A binder for this site had to cover a greasy helical face, satisfy the backbone hydrogen bonds along a strand edge, and accommodate the charged side chains nearby. The target was a DUF3888 domain-containing protein from the Terrabacteria group, and the binder was a 94-residue minibinder. All structures and effects on binding described here were computed from a model's assessment of the interface, and none was measured.

Target sequence: MAWSNFAFLFLFTYSTLLAINIRYHHVNEVLSSVTHDHIYHVTTMDLVTYELYFEKPLVRVVVANHFNLNMKRENYEYTITFYTNGVVSEESERSRYFTINLVCPLGFGVTFDKTFAYYVS

Starting binder: SLEAELMDQALAVRIRIIQLIFGLQRVRDNAPYIVVVSNEGGEIEEQPFGADDEDDEEAKEDRRRRAAKSRELLGQLRAALAEFASLLAQLAQV

The two are predicted to dock like this:
């Protein structure tokens, strides 16, 4: 085997792994930054009960804007799912539990797919 | 040529190996990371969903399913590594 063929295989493999890993960490940082950048902006206290809740319309807008600003050149999909103690209250615009799932192709047939869950206590 | 065909096959197997490595990472990432928001501050992250309930039957089944998927992918990775080694050995003789 010519040394140039071996060198090409090694360098191309290394550069491929590095590129995927850099993109993985970038996408993961975008998803995880919702916590420290936005979660307190979408959390409100009921002044009568003193209970915390998330406002569903605000969560949808803030998360959408966050991904649009930070993922604008990436081909991604996300899903926000709201849970109300195992029962869906279709009329409530408040939630105490939601998840964000982010799916993003990283190239070479590799896919980022990760979920963050947010609870109020 | 034979050398060119073997190189093309080696490159394809290499991509499959990379995909399997990150497929294993994806199986690990399917458990949600958990954040708790409170009046007093504080935040709990990087716990699997339902991890603090050892009797949760759904959580046990999910762990079994992920373990089975990991074993499947590791088997495929082992086979792909063996194929790559074989292709390198053949390239060395060309």
């Amino acid at each position: 085997m010519a040394w140039s063929n071996f060198a090409f295989l090694f360098l191309f493999t290394y550069s491929t792994l590095l590129a995927i890993n850099i993109r993985y960490h970038h996408v993961n940082e975008v998803l995880s930054s919702v916590t420290h950048d936005h979660i307190y902006h979408v959390t409100t206290m009921d002044l009568v009960t003193y209970e915390l809740y998330f406002e569903k319309p605000l969560v949808r807008v803030v998360v959408a804007n966050h991904f649009n600003l930070n993922m604008k050149r990436e081909n991604y999909e996300y899903t926000i799912t709201f849970y109300t103690n195992g029962v869906v209250s279709e009329e409530s615009e408040r939630s105490r539990y939601f998840t964000i799932n982010l799916v993003c192709p990283l190239g070479f047939g590799v896919t980022f797919d990760k979920t963050f869950a947010y609870y109020v206590s | 040529s034979l050398e060119a065909e073997l190189m093309d096959q080696a490159l394809a197997v290499r991509i499959r190996i990379i995909q399997l490595i990150f497929g294993l990472q994806r199986v690990r990432d399917n458990a949600p990371y958990i954040v708790v928001v409170s009046n007093e501050g504080g935040e709990i992250e990087e716990q699997p969903f339902g991890a603090d309930d050892e009797d949760d039957e759904e959580a046990k089944e999910d762990r079994r399913r992920r373990a089975a998927k990991s074993r499947e992918l590791l088997g495929q990775l082992r086979a792909a590594l063996a194929e790559f080694a074989s292709l390198l050995a053949q390239l060395a003789q060309v």

The binder's first helix lay against the target's helical face, while its first strand paired with target residues T115 to S121. Each candidate was made from the running best, initially this design.

The first candidate carried V36→M, at a strand valine that grazed target Y119 and S121. The binder bearing it was predicted to stick less well than the running best. It could not be placed reliably on the target, so the cause remained unclear.

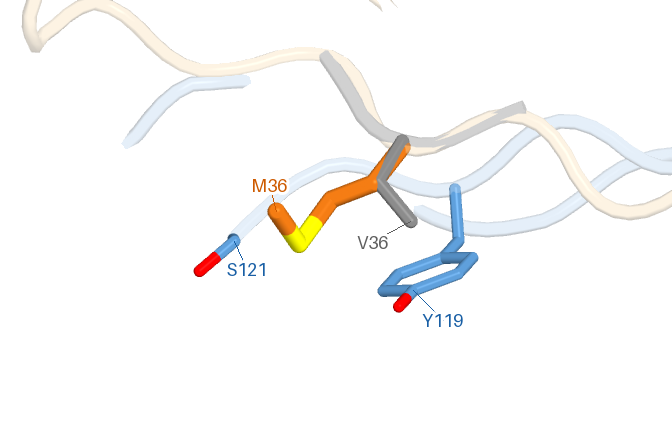
V36→M beside target Y119 and S121, with the old side chain gray, the new one orange and target residues blue. Throughout, dashed lines are the polar contacts of just the one model drawn; the text follows the consensus of the predictions, so the two can differ.

Next came D29→Q with L88→V. In the first helix, D29 had hydrogen-bonded to target Y24 and rested against K114; in the second, L88 had brushed target L9. Introducing the pair sharply lowered predicted affinity and left no dependable pose. Losing the aspartate's interactions may have mattered, but neither replacement was tested alone.

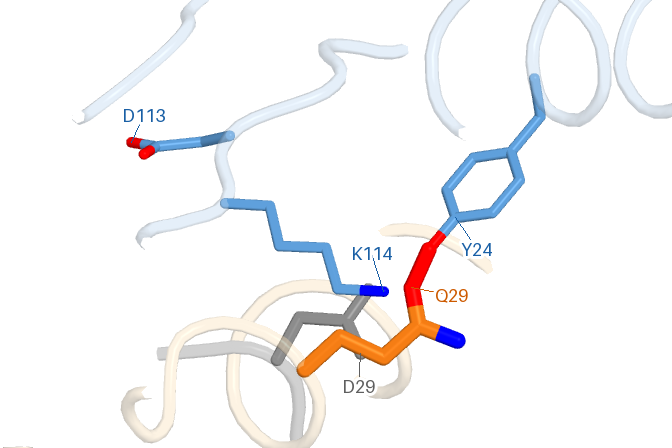
D29→Q with target Y24, D113 and K114.

A92→K put a long, charged side chain in the second helix, where alanine had lightly touched target M1. Binding was expected to fall far below that of the running best. No trustworthy arrangement emerged, and so faint an original contact did not explain the loss.

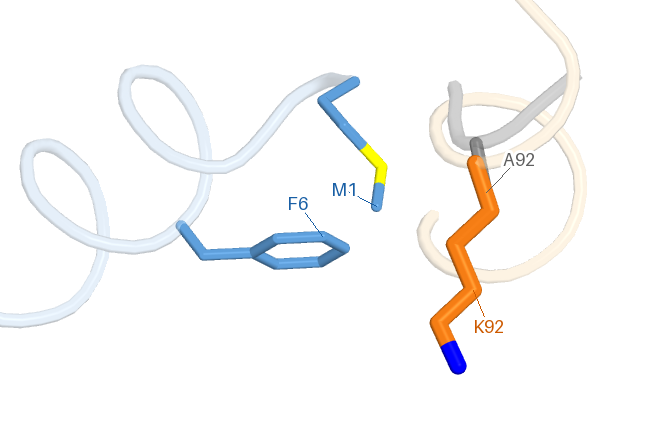
A92→K near target M1 and F6.

L91→I changed the neighboring leucine, which also just reached target M1. With it in place, the modelled binder badly underperformed the running best, and its position was uncertain. Isoleucine branches closer to the backbone and may have disturbed the helix's packing.

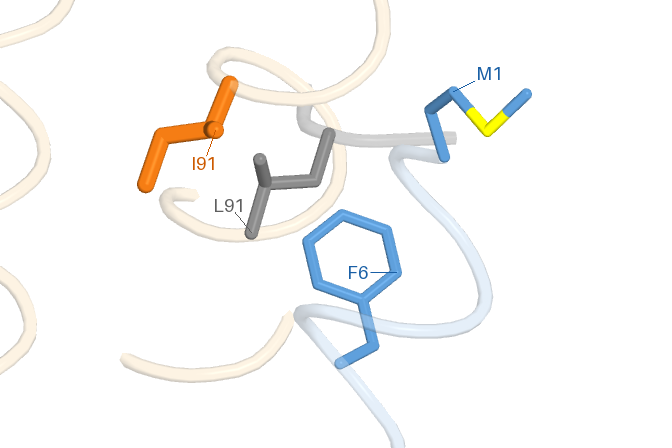
L91→I near target M1 and F6.

V35→Y enlarged a strand residue that lay against target T35 and Y118 and shared backbone hydrogen bonds with A117 and Y119. The replacement enhanced predicted affinity and was carried forward. Tyrosine kept those contacts, reached target I39 and hydrogen-bonded to target Y40. Binder D29 and N30 also gained hydrogen bonds to the backbones of target T115 and D113, respectively. The ring probably filled space that valine had left open while offering a polar tip.

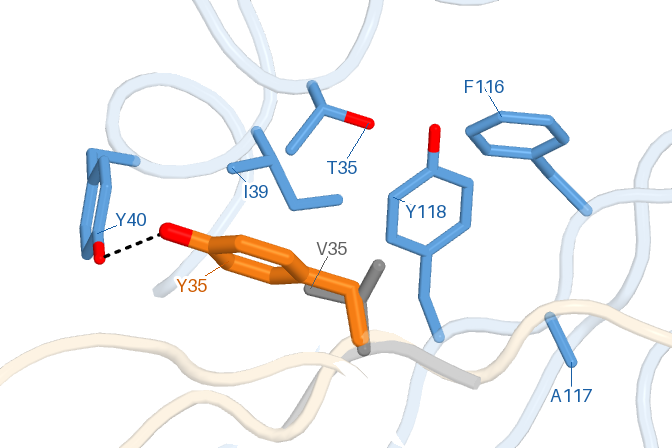
V35→Y among target T35, I39, Y40 and Y118.

D29→R was combined with S38→I. Binder D29 had engaged target Y24, K114 and the T115 backbone, while loop residue S38 had skimmed target L52 and S121. This candidate was predicted to stick far worse than the running best, with no reliable placement. Arginine near target K114 could have been repelled, although the isoleucine might also have been responsible.

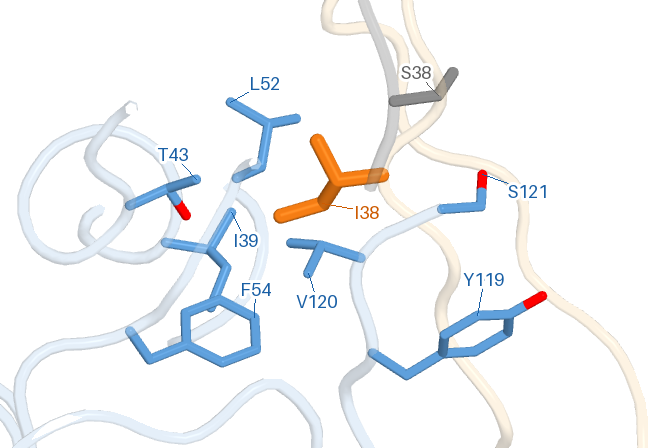
S38→I with target L52, F54, Y119 and S121.

Another candidate paired L11→F with F49→I. In the first helix, L11 had nestled among target F8, L9 and F12; loop residue F49 by then had no lasting target contact. Introducing both raised predicted affinity, and they joined the running best. F11 met the same partners, and I49 grazed target Y97 and Y119. An aromatic ring plausibly suited that oily patch, but the comparison could not assign credit.

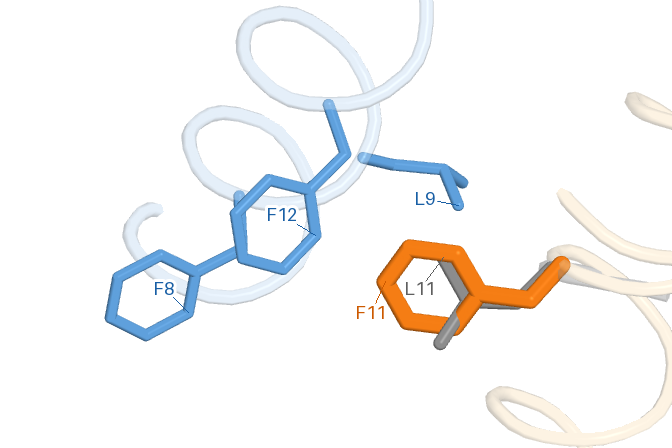
L11→F against target F8, L9 and F12.

Q19→Y and N30→E replaced first-helix amides that hydrogen-bonded to the target backbone at F108 and D113, respectively. Binding was expected to decrease greatly, and the complex had no well-defined pose. Either bond may have been lost, since tyrosine has a different reach and glutamate cannot donate a hydrogen bond as asparagine does.

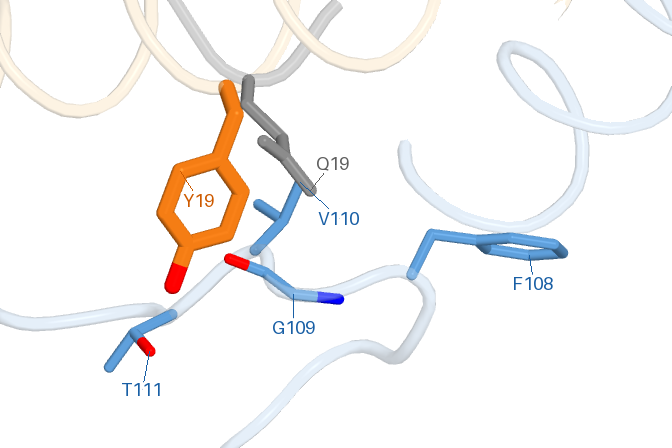
Q19→Y laid onto the earlier design's pose, beside target F108, G109, V110 and T111.

Q25→M came with I44→M. Helical Q25 had both leaned on and hydrogen-bonded to target Y24, and I44, in the second strand, had rested on target T35. With these in place, the modelled binder underperformed the running best. M25 touched Y24 without the hydrogen bond, M44 scarcely reached T35, and binder D29 and N30 lost their bonds to the target backbone. A thinner polar network was a likely contributor.

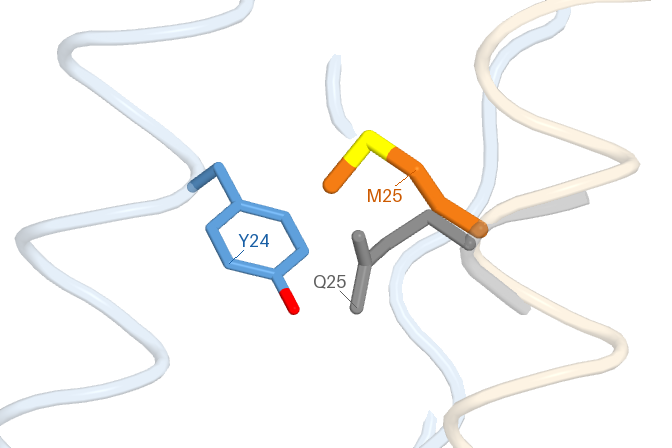
Q25→M beside target Y24.

R26→M removed a first-helix arginine that lay along target T111 and formed a salt bridge with D113. The replacement strongly reduced predicted affinity. Methionine contacted target Y24, F112 and D113, but the bridge vanished, and binder D29 and P32 lost contacts with target T115. Added packing elsewhere apparently could not make up for the charge pair.

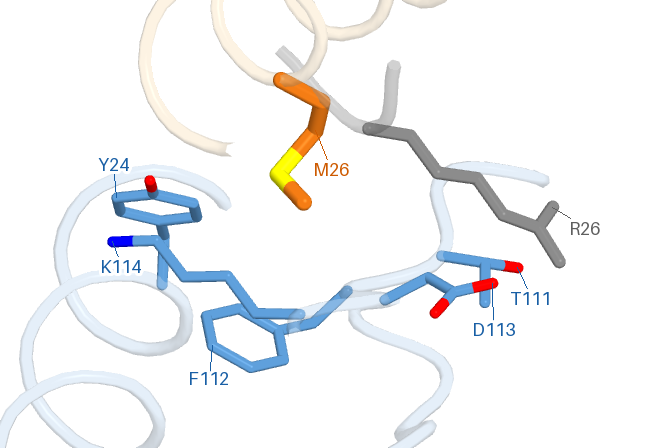
R26→M among target Y24, T111, F112 and D113.

E3→L and F11→N altered the early part of the first helix, where E3 hydrogen-bonded to target N5 and F11 covered target F8, L9 and F12. The binder bearing both was predicted to stick much worse than the running best. L3 found no stable partner, N11 only brushed F12, and binder R26, D29 and N30 each lost a contact. Both replacements seemed chemically mismatched: one was oily beside an amide, the other polar on a greasy patch.

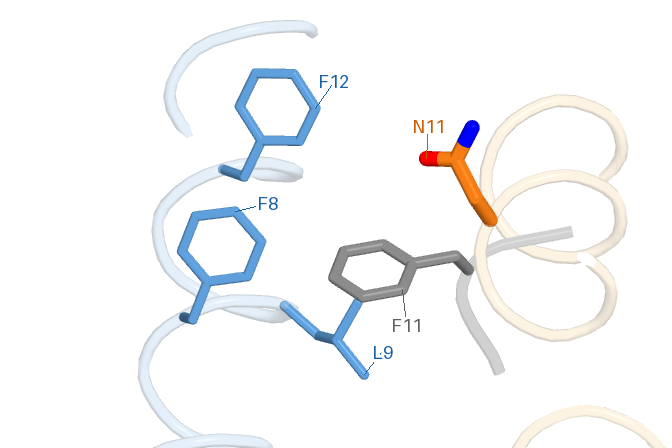
F11→N with target F8, L9 and F12.

R14→H and F22→W lay farther along that helix. R14 had touched target F12 and hydrogen-bonded to T13 and T16, while F22 had sat against target I20 and V110. Introducing them lowered computed affinity steeply and gave no credible pose. Tryptophan may have been too bulky, though its effect could not be separated from histidine's.

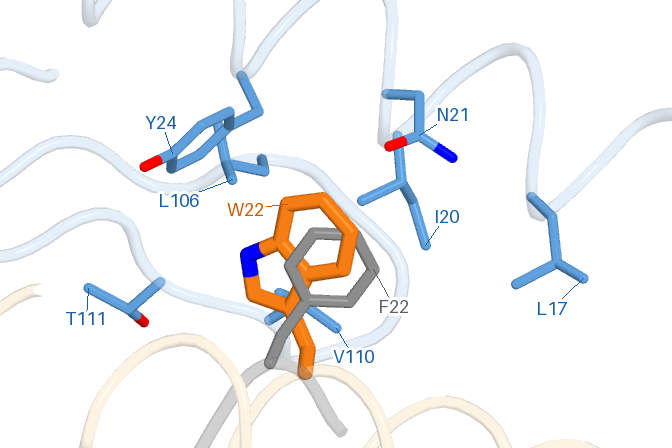
F22→W among target L17, I20, Y24 and V110.

R26→Q was tried with I49→K, changing the arginine bridged to target D113 and the loop isoleucine that grazed target Y97 and Y119. Binding was expected to drop far below the running best. Q26 touched D113 and hydrogen-bonded to its backbone, K49 made no lasting contact, and binder D29 and P32 lost their contacts with target T115. As with methionine, the missing charge at position 26 was a likely cause.

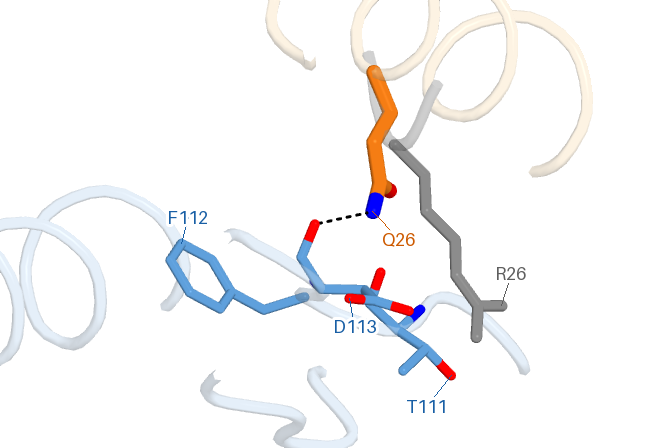
R26→Q beside target T111, F112 and D113.

R14→S was paired with Y33→H. R14 had engaged target F12, T13 and T16, whereas strand residue Y33 no longer held a steady contact. With both in place, the binder was predicted to outbind the running best, which it succeeded. S14 touched target T13, and H33 settled against target K114 and F116 with a backbone hydrogen bond to A117. Binder I15 gained target F108, and F22 gained target L17 and N21, although P32 left target T115. Closer seating of the helix, better strand pairing, or both could have explained the gain.

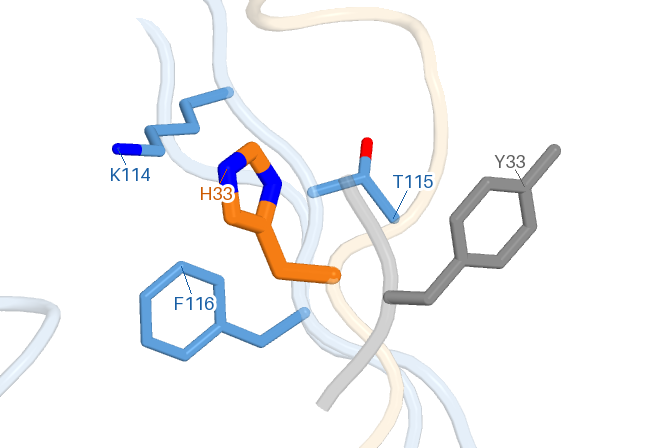
Y33→H with target K114, T115 and F116.

R26→Q was then combined with E43→R. R26 still bridged to target D113 and touched T111; loop residue E43 had no regular target partner. These replacements reduced predicted affinity. Q26 hydrogen-bonded to target Y24 and the D113 backbone, while R43 stayed unengaged. Among other losses, binder D29 gave up a salt bridge with target K114. Neutral hydrogen bonds again seemed a poor exchange for paired charges.

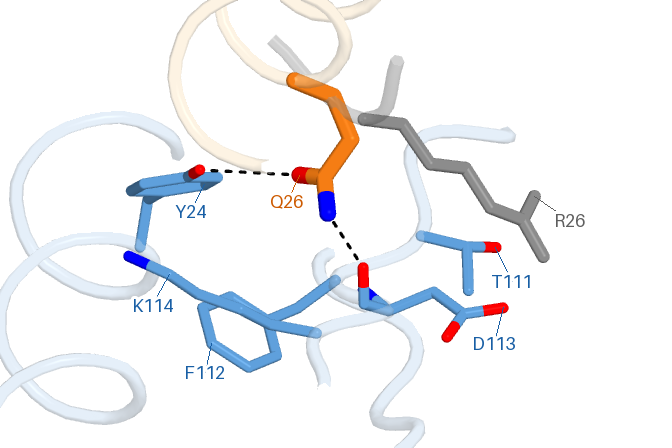
R26→Q among target Y24, T111, D113 and K114.

A10→Q lengthened a first-helix residue that rested on target L9. The binder bearing it was predicted to stick worse than the running best. Glutamine still met L9, and elsewhere some contacts formed while binder R26 lost target T111. These shifts did not clearly explain the result.

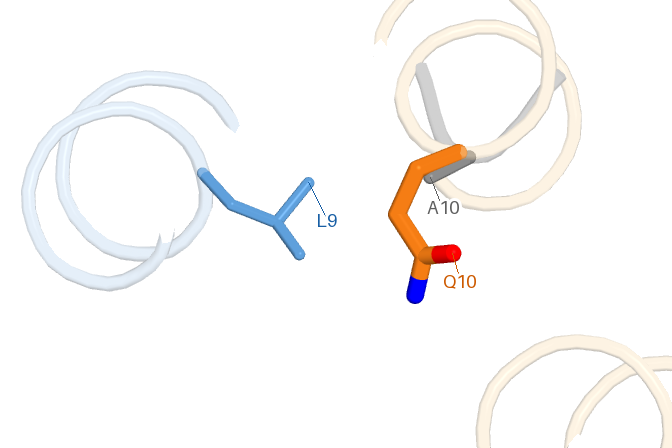
A10→Q beside target L9.

F11→L restored leucine where phenylalanine had covered target F8, L9 and F12. Introducing it kept predicted affinity about level, and the running best retained F11. Leucine reached the same partners, suggesting that this patch needed hydrophobic bulk more than aromaticity.

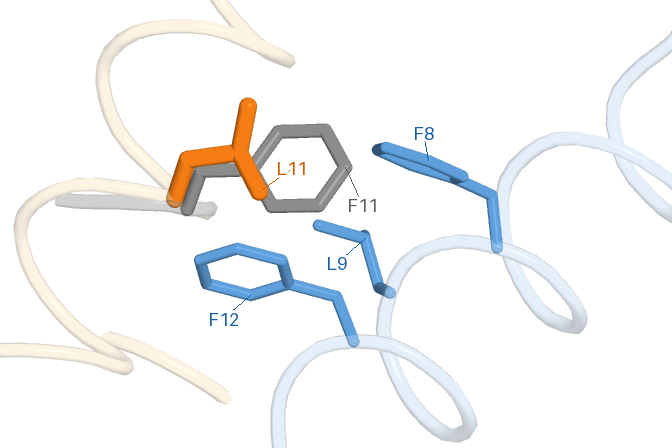
F11→L against target F8, L9 and F12.

The best design overall carried L11→F, R14→S, Y33→H, V35→Y and F49→I. It had a confidently modelled interface and was predicted to bind far better than the start.

Its sequence: SLEAELMDQAFAVSIRIIQLIFGLQRVRDNAPHIYVVSNEGGEIEEQPIGADDEDDEEAKEDRRRRAAKSRELLGQLRAALAEFASLLAQLAQV

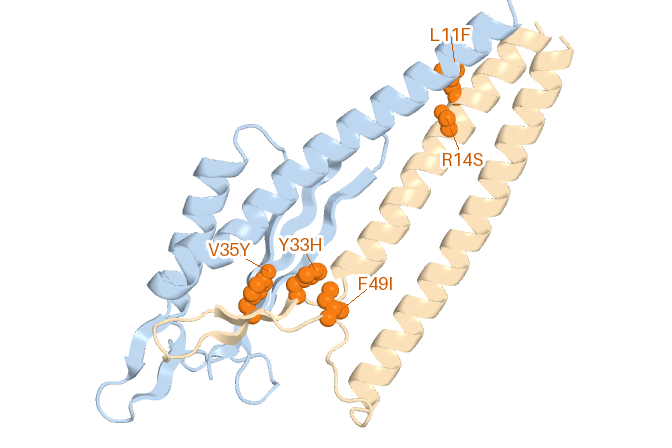
The whole final complex, with the target pale blue, the binder pale orange and side chains that differ from the start as orange spheres.

The predictions favored a binder helix with a hydrophobic face: phenylalanine or leucine at position 11, a small alanine at 10, and I15, I18 and F22 continuing the packing. Beside it, they favored a strand paired with the target's edge, carrying tyrosine at 35. Serine at 14 and histidine at 33 were favored as a pair. The clearest polar preference was for arginine at 26, opposite target D113; the case for keeping binder Q19, Q25, D29 and N30 rested on combined replacements. The changes to avoid, by these predictions, were neutralizing position 26, placing methionine at 36, isoleucine at 91 or lysine at 92, and, less certainly, making position 11 polar or enlarging F22.